# Mutating a nanobody against ribosomal protein bS6

The target is small ribosomal subunit protein bS6 from Alphaproteobacteria: MSNYEHVIISRPDISSTQVEEMVKHLGEKLKPLGGKVVGTEYWGLKNLAYRIKKNRKAHYSMLQIEAPAAAIHEIERQHRINEDILRYMSIRVEEFPEGPSPIMAKREERRRRDESDRR

The starting nanobody, numbered sequentially along its chain, is: QVQLVESGGALVQPGGSLRLSCAASGFTPRVYRYRWYRQAPGKEREWVAGIISFNDKTSYEDSVEGRFTISRDDARNTVYLQMNSLKPEDTAVYYCTKTDYDFELSRTYYYWGQGTQVTVSS

Backbone model:
């Protein structure tokens, strides 16, 4: 069981509400795989530095996920066939510091520090 | 490979101010996040502040909000932590971290600095 930062870049012609639903649905898909979303950040609809699949803009979303590696591999497999997702990336962050999460743009991090202790 | 070097830690009186710097060397992608953490003797490491390059949104741990300000300078590839109204409980080793999001390679990199000591006492 490890902590991951998972970033998703979504095509611009879906709404921010549809992005929010996609992120929520991803959380539901993680549960039977032994994972959970512990935080999310929506970074907005922003210009891309270069076009991706003919798009000049994209929605940026980031999720902090606690899960086994196999769960991350499965959701990435599903992303590869999802036409709304342009790019995705994951990094394991368990080494340092495993508590504070990408939701640190919000003040949720106090709740998480007790779990970081055990490392 | 990116390397982070913190500086600016010192001994200061309560109520004083310090500015910490964290200089990054090496390639920096368009999207990255700096964070500051601190660890006092005998205590767990705690998050202090963060800034994301994408939209410069900042965030702070409750006990430092209003006293500390995180900022970045792209020209110098450096992040700063301005610490005002320092208290004895702010005494700690302060670490900066950088998360680099490389969308061209679909890779994320995570780096730590060595830490800089801040001591607040009479």
């Amino acid at each position: 069981m490890s902590n991951y930062e998972h970033v998703i870049i979504s095509r611009p012609d879906i709404s921010s509400t549809q992005v929010e639903e996609m992120v929520k649905h991803l959380g539901e898909k993680l549960k039977p795989l032994g994972g959970k979303v512990v935080g999310t950040e929506y970074w907005g609809l922003k210009n891309l530095a270069y076009r991706i699949k003919k798009n000049r803009k994209a929605h940026y979303s980031m999720l902090q996920i606690e899960a086994p590696a196999a769960a991350i591999h499965e959701i990435e497999r599903q992303h590869r066939i999802n036409e709304d997702i342009l790019r995705y990336m994951s990094i394991r962050v368990e080494e340092f510091p495993e508590g504070p999460s990408p939701i640190m743009a919000k003040r949720e991090e106090r709740r998480r520090r007790d779990e970081s202790d055990r490392r | 490979q990116v390397q982070l070097v913190e500086s600016g830690g010192a001994l200061v009186q309560p109520g004083g101010s310090l500015r910490l710097s964290c200089a990054a060397s090496g390639f920096t992608p368009r999207v990255y996040r700096y964070r500051w953490y601190r660890q006092a003797p005998g205590k767990e490491r705690e998050w202090v502040a963060g800034i994301i390059s994408f939209n410069d949104k900042t965030s702070y741990e409750d006990s430092v909000e209003g006293r500390f300000t995180i900022s970045r300078d792209d020209a110098r590839n450096t992040v700063y932590l301005q610490m005002n109204s320092l208290k004895p409980e702010d005494t700690a080793v302060y670490y900066c971290t950088k998360t680099d999001y490389d969308f061209e390679l679909s890779r994320t990199y995570y780096y730590w600095g060595q830490g800089t000591q801040v001591t607040v006492s009479s």

All structures and binding effects here are computed, and none has been tested at the bench.

1. What does Arg35→Gln + Phe54→Gln do to the starting nanobody, our first baseline? The predicted effect is negative. In the baseline, Arg35 of CDR1 forms a salt bridge with target Glu5, and Phe54 of CDR2 rests against target Trp43, Lys46 and Tyr60. The mutant cannot be placed reliably on the target, so the loss of the charge, the ring or both could be responsible.

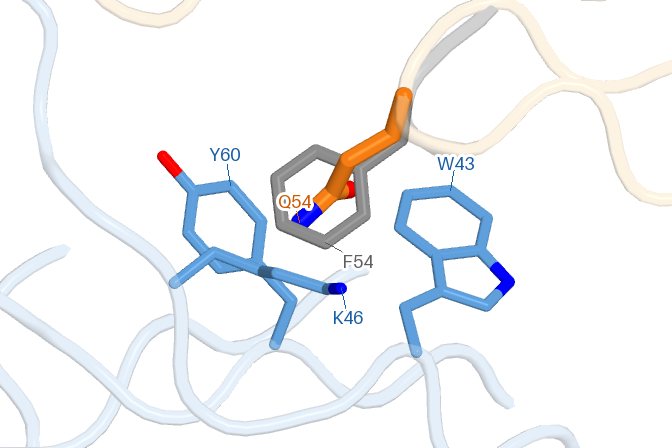
Phe54→Gln laid onto the baseline pose near target Trp43, Lys46 and Tyr60, with the old side chain gray, the new one orange and target residues blue. In every panel, a dashed line is a polar contact in that particular model; the text goes by what most predictions agree on, which may be fewer bonds.

2. How does Arg35→Leu + Tyr101→Asn fare? This mutant is predicted to bind worse. Tyr101, in the nanobody's CDR3, hydrogen-bonds to target Glu5 and lies against Val7, Trp43 and Met89. Asparagine is probably too short to do the same, and leucine cannot replace Arg35's salt bridge. Both partners of Glu5 change at once, and without a trustworthy pose their roles stay entangled.

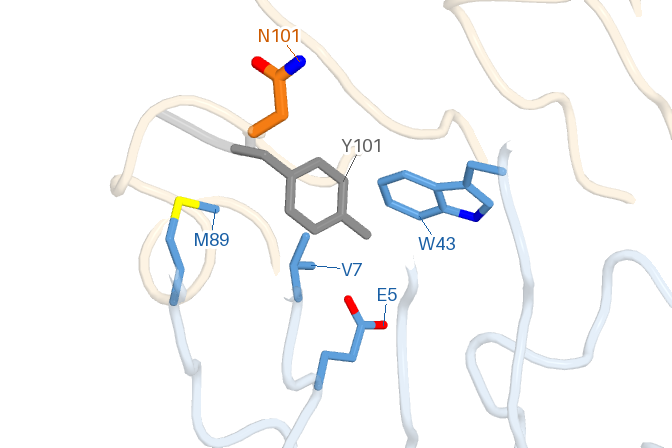
Tyr101→Asn laid onto the baseline pose, with target Glu5, Val7, Trp43 and Met89.

3. What about Pro29→Phe + Phe54→Ile? Predicted binding is reduced. Pro29 in CDR1 has no stable contact with the target, though a proline can matter by restricting its loop's shape. Isoleucine keeps position 54 hydrophobic while removing the ring beside target Trp43. The mutant's placement is uncertain, so contacts cannot tell us which mutation is costly.

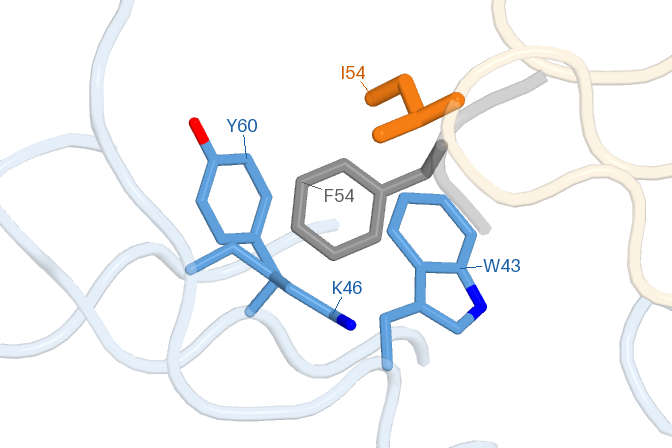
Phe54→Ile laid onto the baseline pose, with target Trp43, Lys46 and Tyr60.

4. What happens with Ile52→Leu + Thr108→Gly? Predicted binding is greatly improved, and this mutant becomes the baseline. Leu52 in CDR2 leans on target Trp43, as isoleucine did. In CDR3, Thr108 sat against target Ile91, whereas glycine only grazes Met89 and Ile91. The nanobody shifts, bringing its Tyr101 onto Ile91 and its Tyr110 onto target Glu94. Removing a side chain may let the loop settle, although either mutation could supply the gain.

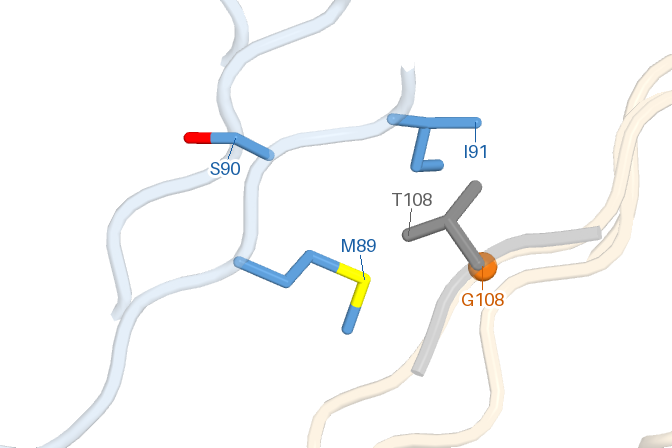
Thr108→Gly beside target Met89, Ser90 and Ile91.

5. What is the effect of Tyr101→Phe? It is predicted to be deleterious. The ring still meets target Val7, Trp43, Met89 and Ile91, but without a hydroxyl it cannot hydrogen-bond to Glu5. Nanobody Arg33 picks up a salt bridge to Glu5 in the shifted pose, apparently without making up the difference. Tyrosine seems to suit this spot because it serves both a hydrophobic patch and the acid beside it.

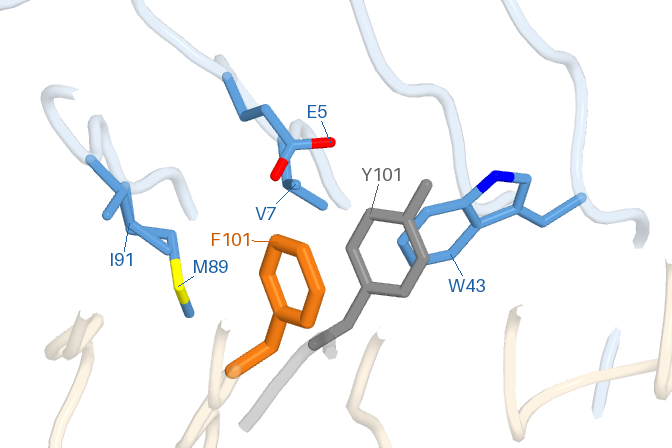
Tyr101→Phe among target Glu5, Val7, Trp43, Met89 and Ile91.

6. How does Gly108→Phe compare with the baseline? It is expected to reduce affinity sharply. The new ring reaches target Val7, Met89 and Ile91, but the pose moves and nanobody Tyr101 loses those very residues. The two aromatics appear to compete for one patch, so the added contacts come at the expense of established ones.

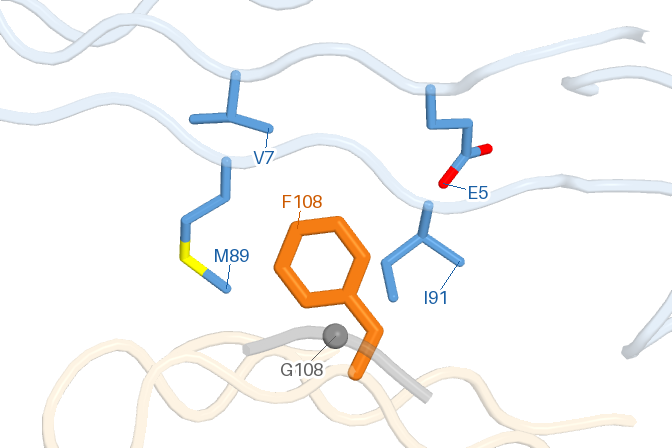
Gly108→Phe with target Glu5, Val7, Met89 and Ile91.

7. What does Tyr110→Trp do in CDR3? Predicted binding is essentially unchanged, and tyrosine stays. Tyr110 lies against target Val93 and Glu94, while tryptophan, in a shifted pose, keeps only Val93. The larger ring finds no new partner, and the contact with Glu94 seems to count for little.

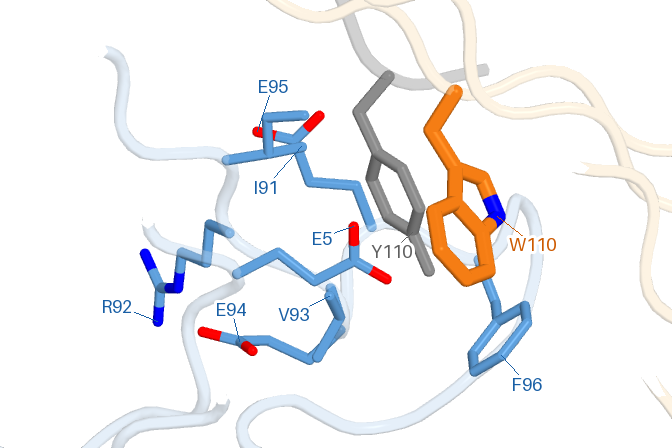
Tyr110→Trp near target Glu5 and the stretch from Ile91 to Phe96.

8. What happens with Phe54→Ile on its own? The predicted effect is positive, and the mutation joins the baseline. Isoleucine retains target Trp43, Lys46 and Tyr60 as neighbors while the nanobody repositions. Its Arg30 gains a hydrogen bond to the backbone of target Asn47, its Arg33 a salt bridge to Glu98 and its Arg35 a contact with Pro97, while its Tyr110 leaves Val93 and Glu94. A smaller hydrophobic side chain may allow CDR1 to engage more fully. This casts suspicion on Pro29→Phe in mutant 3, though the baseline there is different.

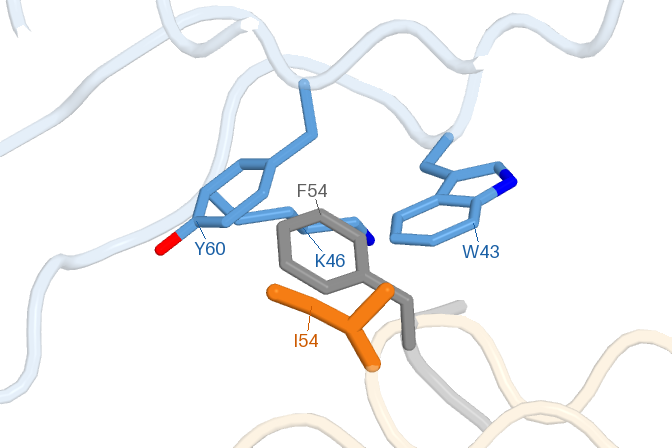
Phe54→Ile beside target Trp43, Lys46 and Tyr60.

9. Where does Ile54→Tyr + Ser106→Trp lead? The pair is predicted to be neutral and is not kept. Tyr54 hydrogen-bonds to the backbone of target Trp43 but lets go of Tyr60. In CDR3, Trp106 covers target Ile9, Arg87, Tyr88 and Met89, an area serine hardly reached. Elsewhere, nanobody Arg45 gains target Phe96 and nanobody Thr99 gains Glu5, but the CDR1 contacts acquired in mutant 8 disappear. Gains and losses plausibly cancel.

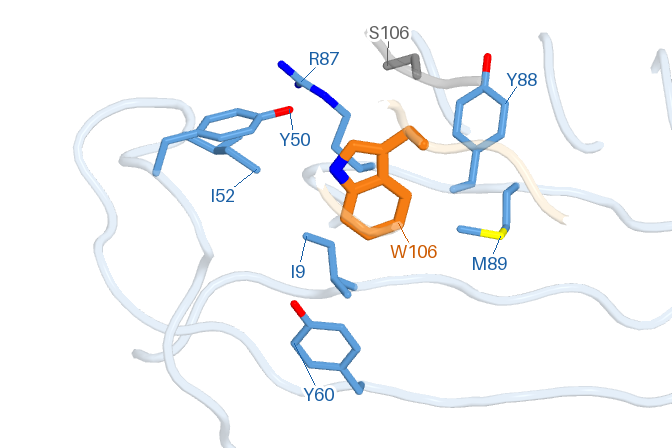
Ser106→Trp with nearby target residues, including Ile9, Arg87, Tyr88 and Met89.

10. How does CDR1 take Val31→Met + Arg35→His? The mutant is predicted to bind worse. Position 31 trades target Trp43 for Tyr60. Histidine, shorter than arginine and mostly uncharged, still touches target Pro97 but forms neither of Arg35's salt bridges to Glu5 and Glu98. Nanobody Arg33 also loses Glu98, although framework Arg45 gains target Glu95. Weaker charge pairing is a likely cause, but the methionine may contribute.

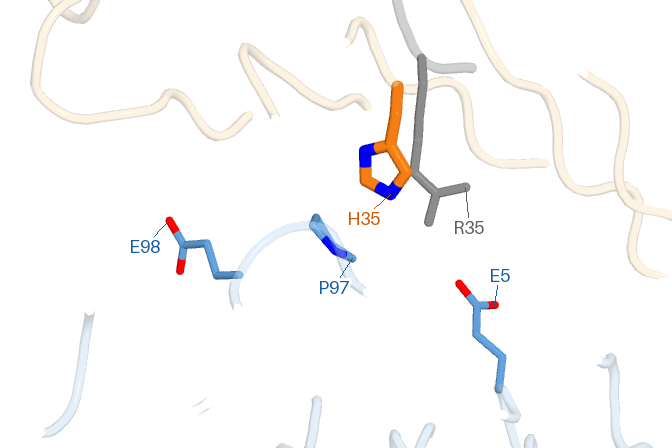
Arg35→His with target Glu5, Pro97 and Glu98.

11. What comes of Arg107→Asn + Gly108→Leu? The predicted effect is negative. CDR3 position 107 only skims the target with either side chain. Leu108 presses against target Glu5 and Ile91, and nanobody Tyr101 loses Ile91. In the framework, Trp47 gains target Gly99 while Arg45 loses a salt bridge to Glu94. The echo of mutant 6 suggests crowding at 108, though the mutation at 107 cannot be cleared.

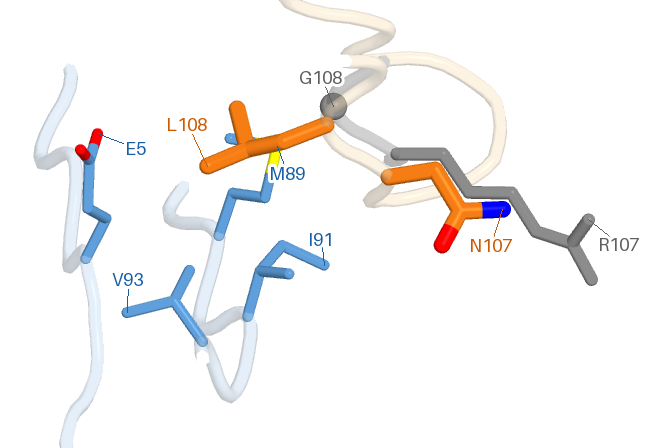
Arg107→Asn + Gly108→Leu, with the baseline laid onto the new pose, near target Glu5, Met89, Ile91 and Val93.

12. Does Ser106→Ile make a difference? Predicted binding stays about the same, so the baseline stands. Like serine, isoleucine merely brushes target Arg87, Tyr88 and Met89, so its hydrophobic surface probably goes largely unused. Nanobody Arg45 gains a salt bridge to target Glu95, while nanobody Glu104 loses a backbone hydrogen bond to Tyr50.

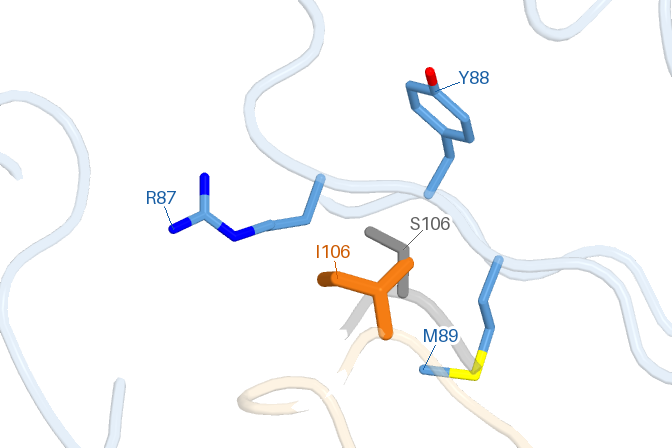
Ser106→Ile beside target Arg87, Tyr88 and Met89.

13. What follows from Arg33→Asn in CDR1? It is predicted to be strongly deleterious. Arg33 forms salt bridges with target Glu41 and Glu98, whereas the short, neutral asparagine makes no lasting contact. As the pose shifts, nanobody Val31 comes off target Trp43 and Arg35 loses its own bridge to Glu98, with only a contact between Tyr110 and target Val93 in return. Arginine's reach and charge appear to hold this part of the interface in place.

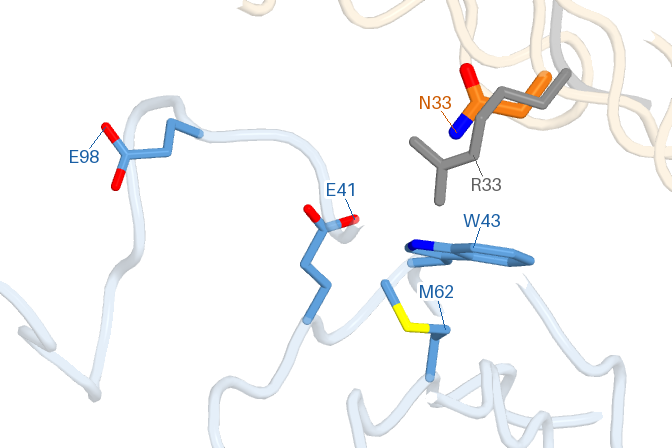
Arg33→Asn with target Glu41, Trp43, Met62 and Glu98.

14. How does Ile54→Met + Gly108→Ser turn out? The combination is expected to reduce affinity. Met54 keeps isoleucine's neighbors and adds a backbone hydrogen bond to target Lys46, Ser108 meets target Ile91, and nanobody Glu104 gains a hydrogen bond to Tyr50. The cost may lie farther away: in the altered pose, nanobody Arg35 and Arg45 lose salt bridges to target Glu5 and Glu94, and framework Trp47 leaves Pro97. Either mutation could drive that movement.

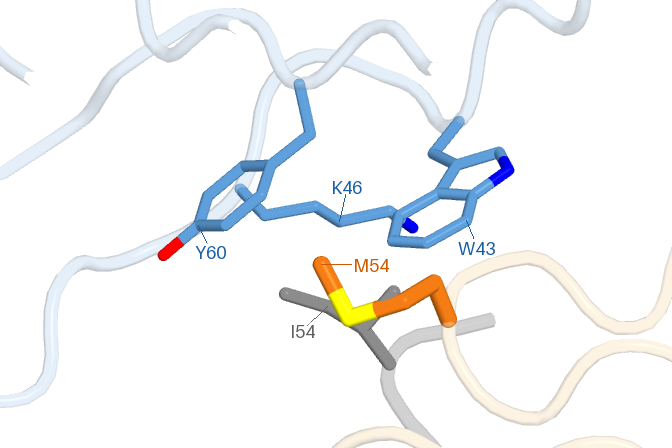
Ile54→Met beside target Trp43, Lys46 and Tyr60.

15. What does Phe103→Val do in CDR3? It is predicted to be neutral and is not carried forward. Phenylalanine contacts target Val7, Ile9, Tyr60 and Met89, and its backbone hydrogen-bonds to Arg87. Valine gives up Tyr60 and that bond but nestles against Arg87 and Tyr88. This largely hydrophobic patch does not seem to require an aromatic partner.

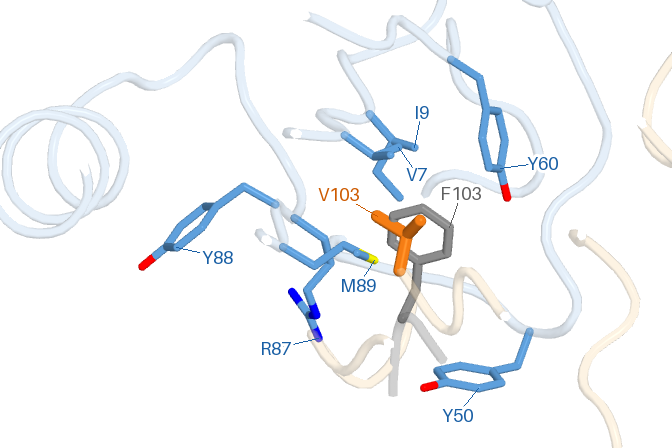
Phe103→Val among target residues including Val7, Ile9, Tyr60, Arg87, Tyr88 and Met89.

16. And Glu104→Ile, next along the loop? Predicted binding is about unchanged, and glutamate remains. Both residues lie against target Tyr50 and hydrogen-bond to it through their backbone, which suggests that the charge matters little here. The pose shifts and nanobody Arg45 loses its salt bridge to target Glu94, at no evident net cost.

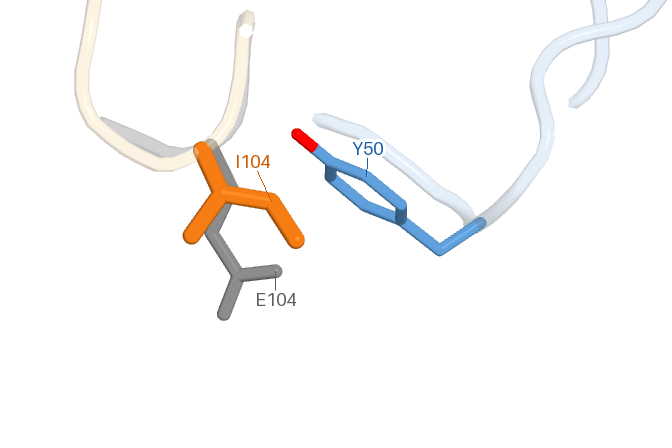
Glu104→Ile beside target Tyr50.

17. What is the result of Phe103→Leu + Ser106→Pro? The pair is expected to enhance affinity and enters the baseline. Leu103 fits against target Val7, Tyr60, Tyr88 and Met89, giving up Ile9 and the bond to Arg87. Pro106 rests on Met89, which serine only brushed. Nanobody Tyr101 trades packing on target Ile91 for Glu5, and Glu104 loses its backbone bond to target Tyr50. These exchanges do not clearly explain the gain. Proline may stiffen CDR3 in a useful shape, but neither mutation is tested alone.

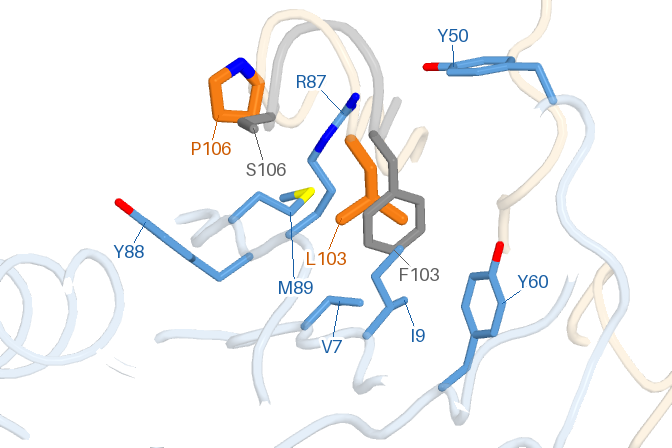
Phe103→Leu + Ser106→Pro with target residues including Val7, Tyr60, Tyr88 and Met89.

Mutant 17 is the best design overall and is predicted to bind far better than the start. It carries Ile52→Leu + Phe54→Ile + Phe103→Leu + Ser106→Pro + Thr108→Gly.

Its sequence is: QVQLVESGGALVQPGGSLRLSCAASGFTPRVYRYRWYRQAPGKEREWVAGILSINDKTSYEDSVEGRFTISRDDARNTVYLQMNSLKPEDTAVYYCTKTDYDLELPRGYYYWGQGTQVTVSS

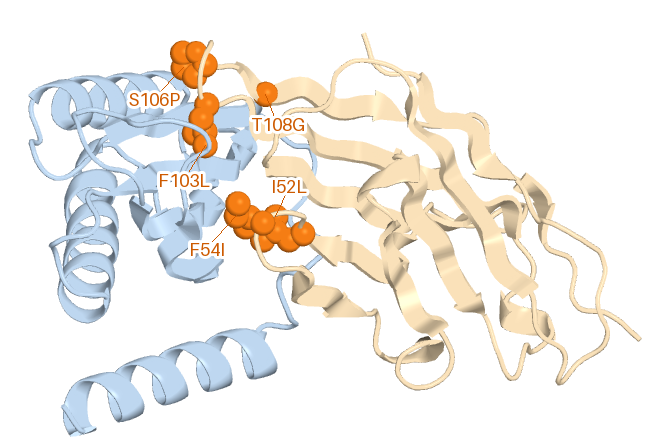
The final complex, with the target pale blue, the nanobody pale orange and the side chains that differ from the start as orange spheres.

So what does bS6 want from a binder? The predictions favor long, positively charged side chains facing its glutamates. Nanobody Arg33 pairs with target Glu41 and Glu98, and Arg35 with Glu5 and Glu98. The evidence for Arg33 is direct, while Arg35 is replaced only in double mutants, all predicted to bind worse. The framework extends this side of the interface, with Tyr37, Arg45 and Trp47 meeting the target's acidic loop from Glu94 to Glu98.

On the target's strands, the predictions favor hydrophobic side chains that leave room for one another. Nanobody Tyr101 offers a ring to target Val7, Trp43 and Met89 and a hydroxyl to Glu5. Leu52 and Ile54 in CDR2 cover target Trp43, with isoleucine preferred to phenylalanine at 54 when changed alone. Leu103 and Pro106 in CDR3 are favored as a pair around target Met89, and glycine at 108 appears to give Tyr101 the space it needs.

The changes to avoid, by these predictions, are removing the charge at nanobody positions 33 or 35, dropping the hydroxyl at 101 and adding bulk at 108. Positions 104 and 110 tolerate the substitutions tried but gain nothing from them. Extra contacts at a mutated residue are a poor guide on their own, because a shift in pose can cost salt bridges and packing elsewhere.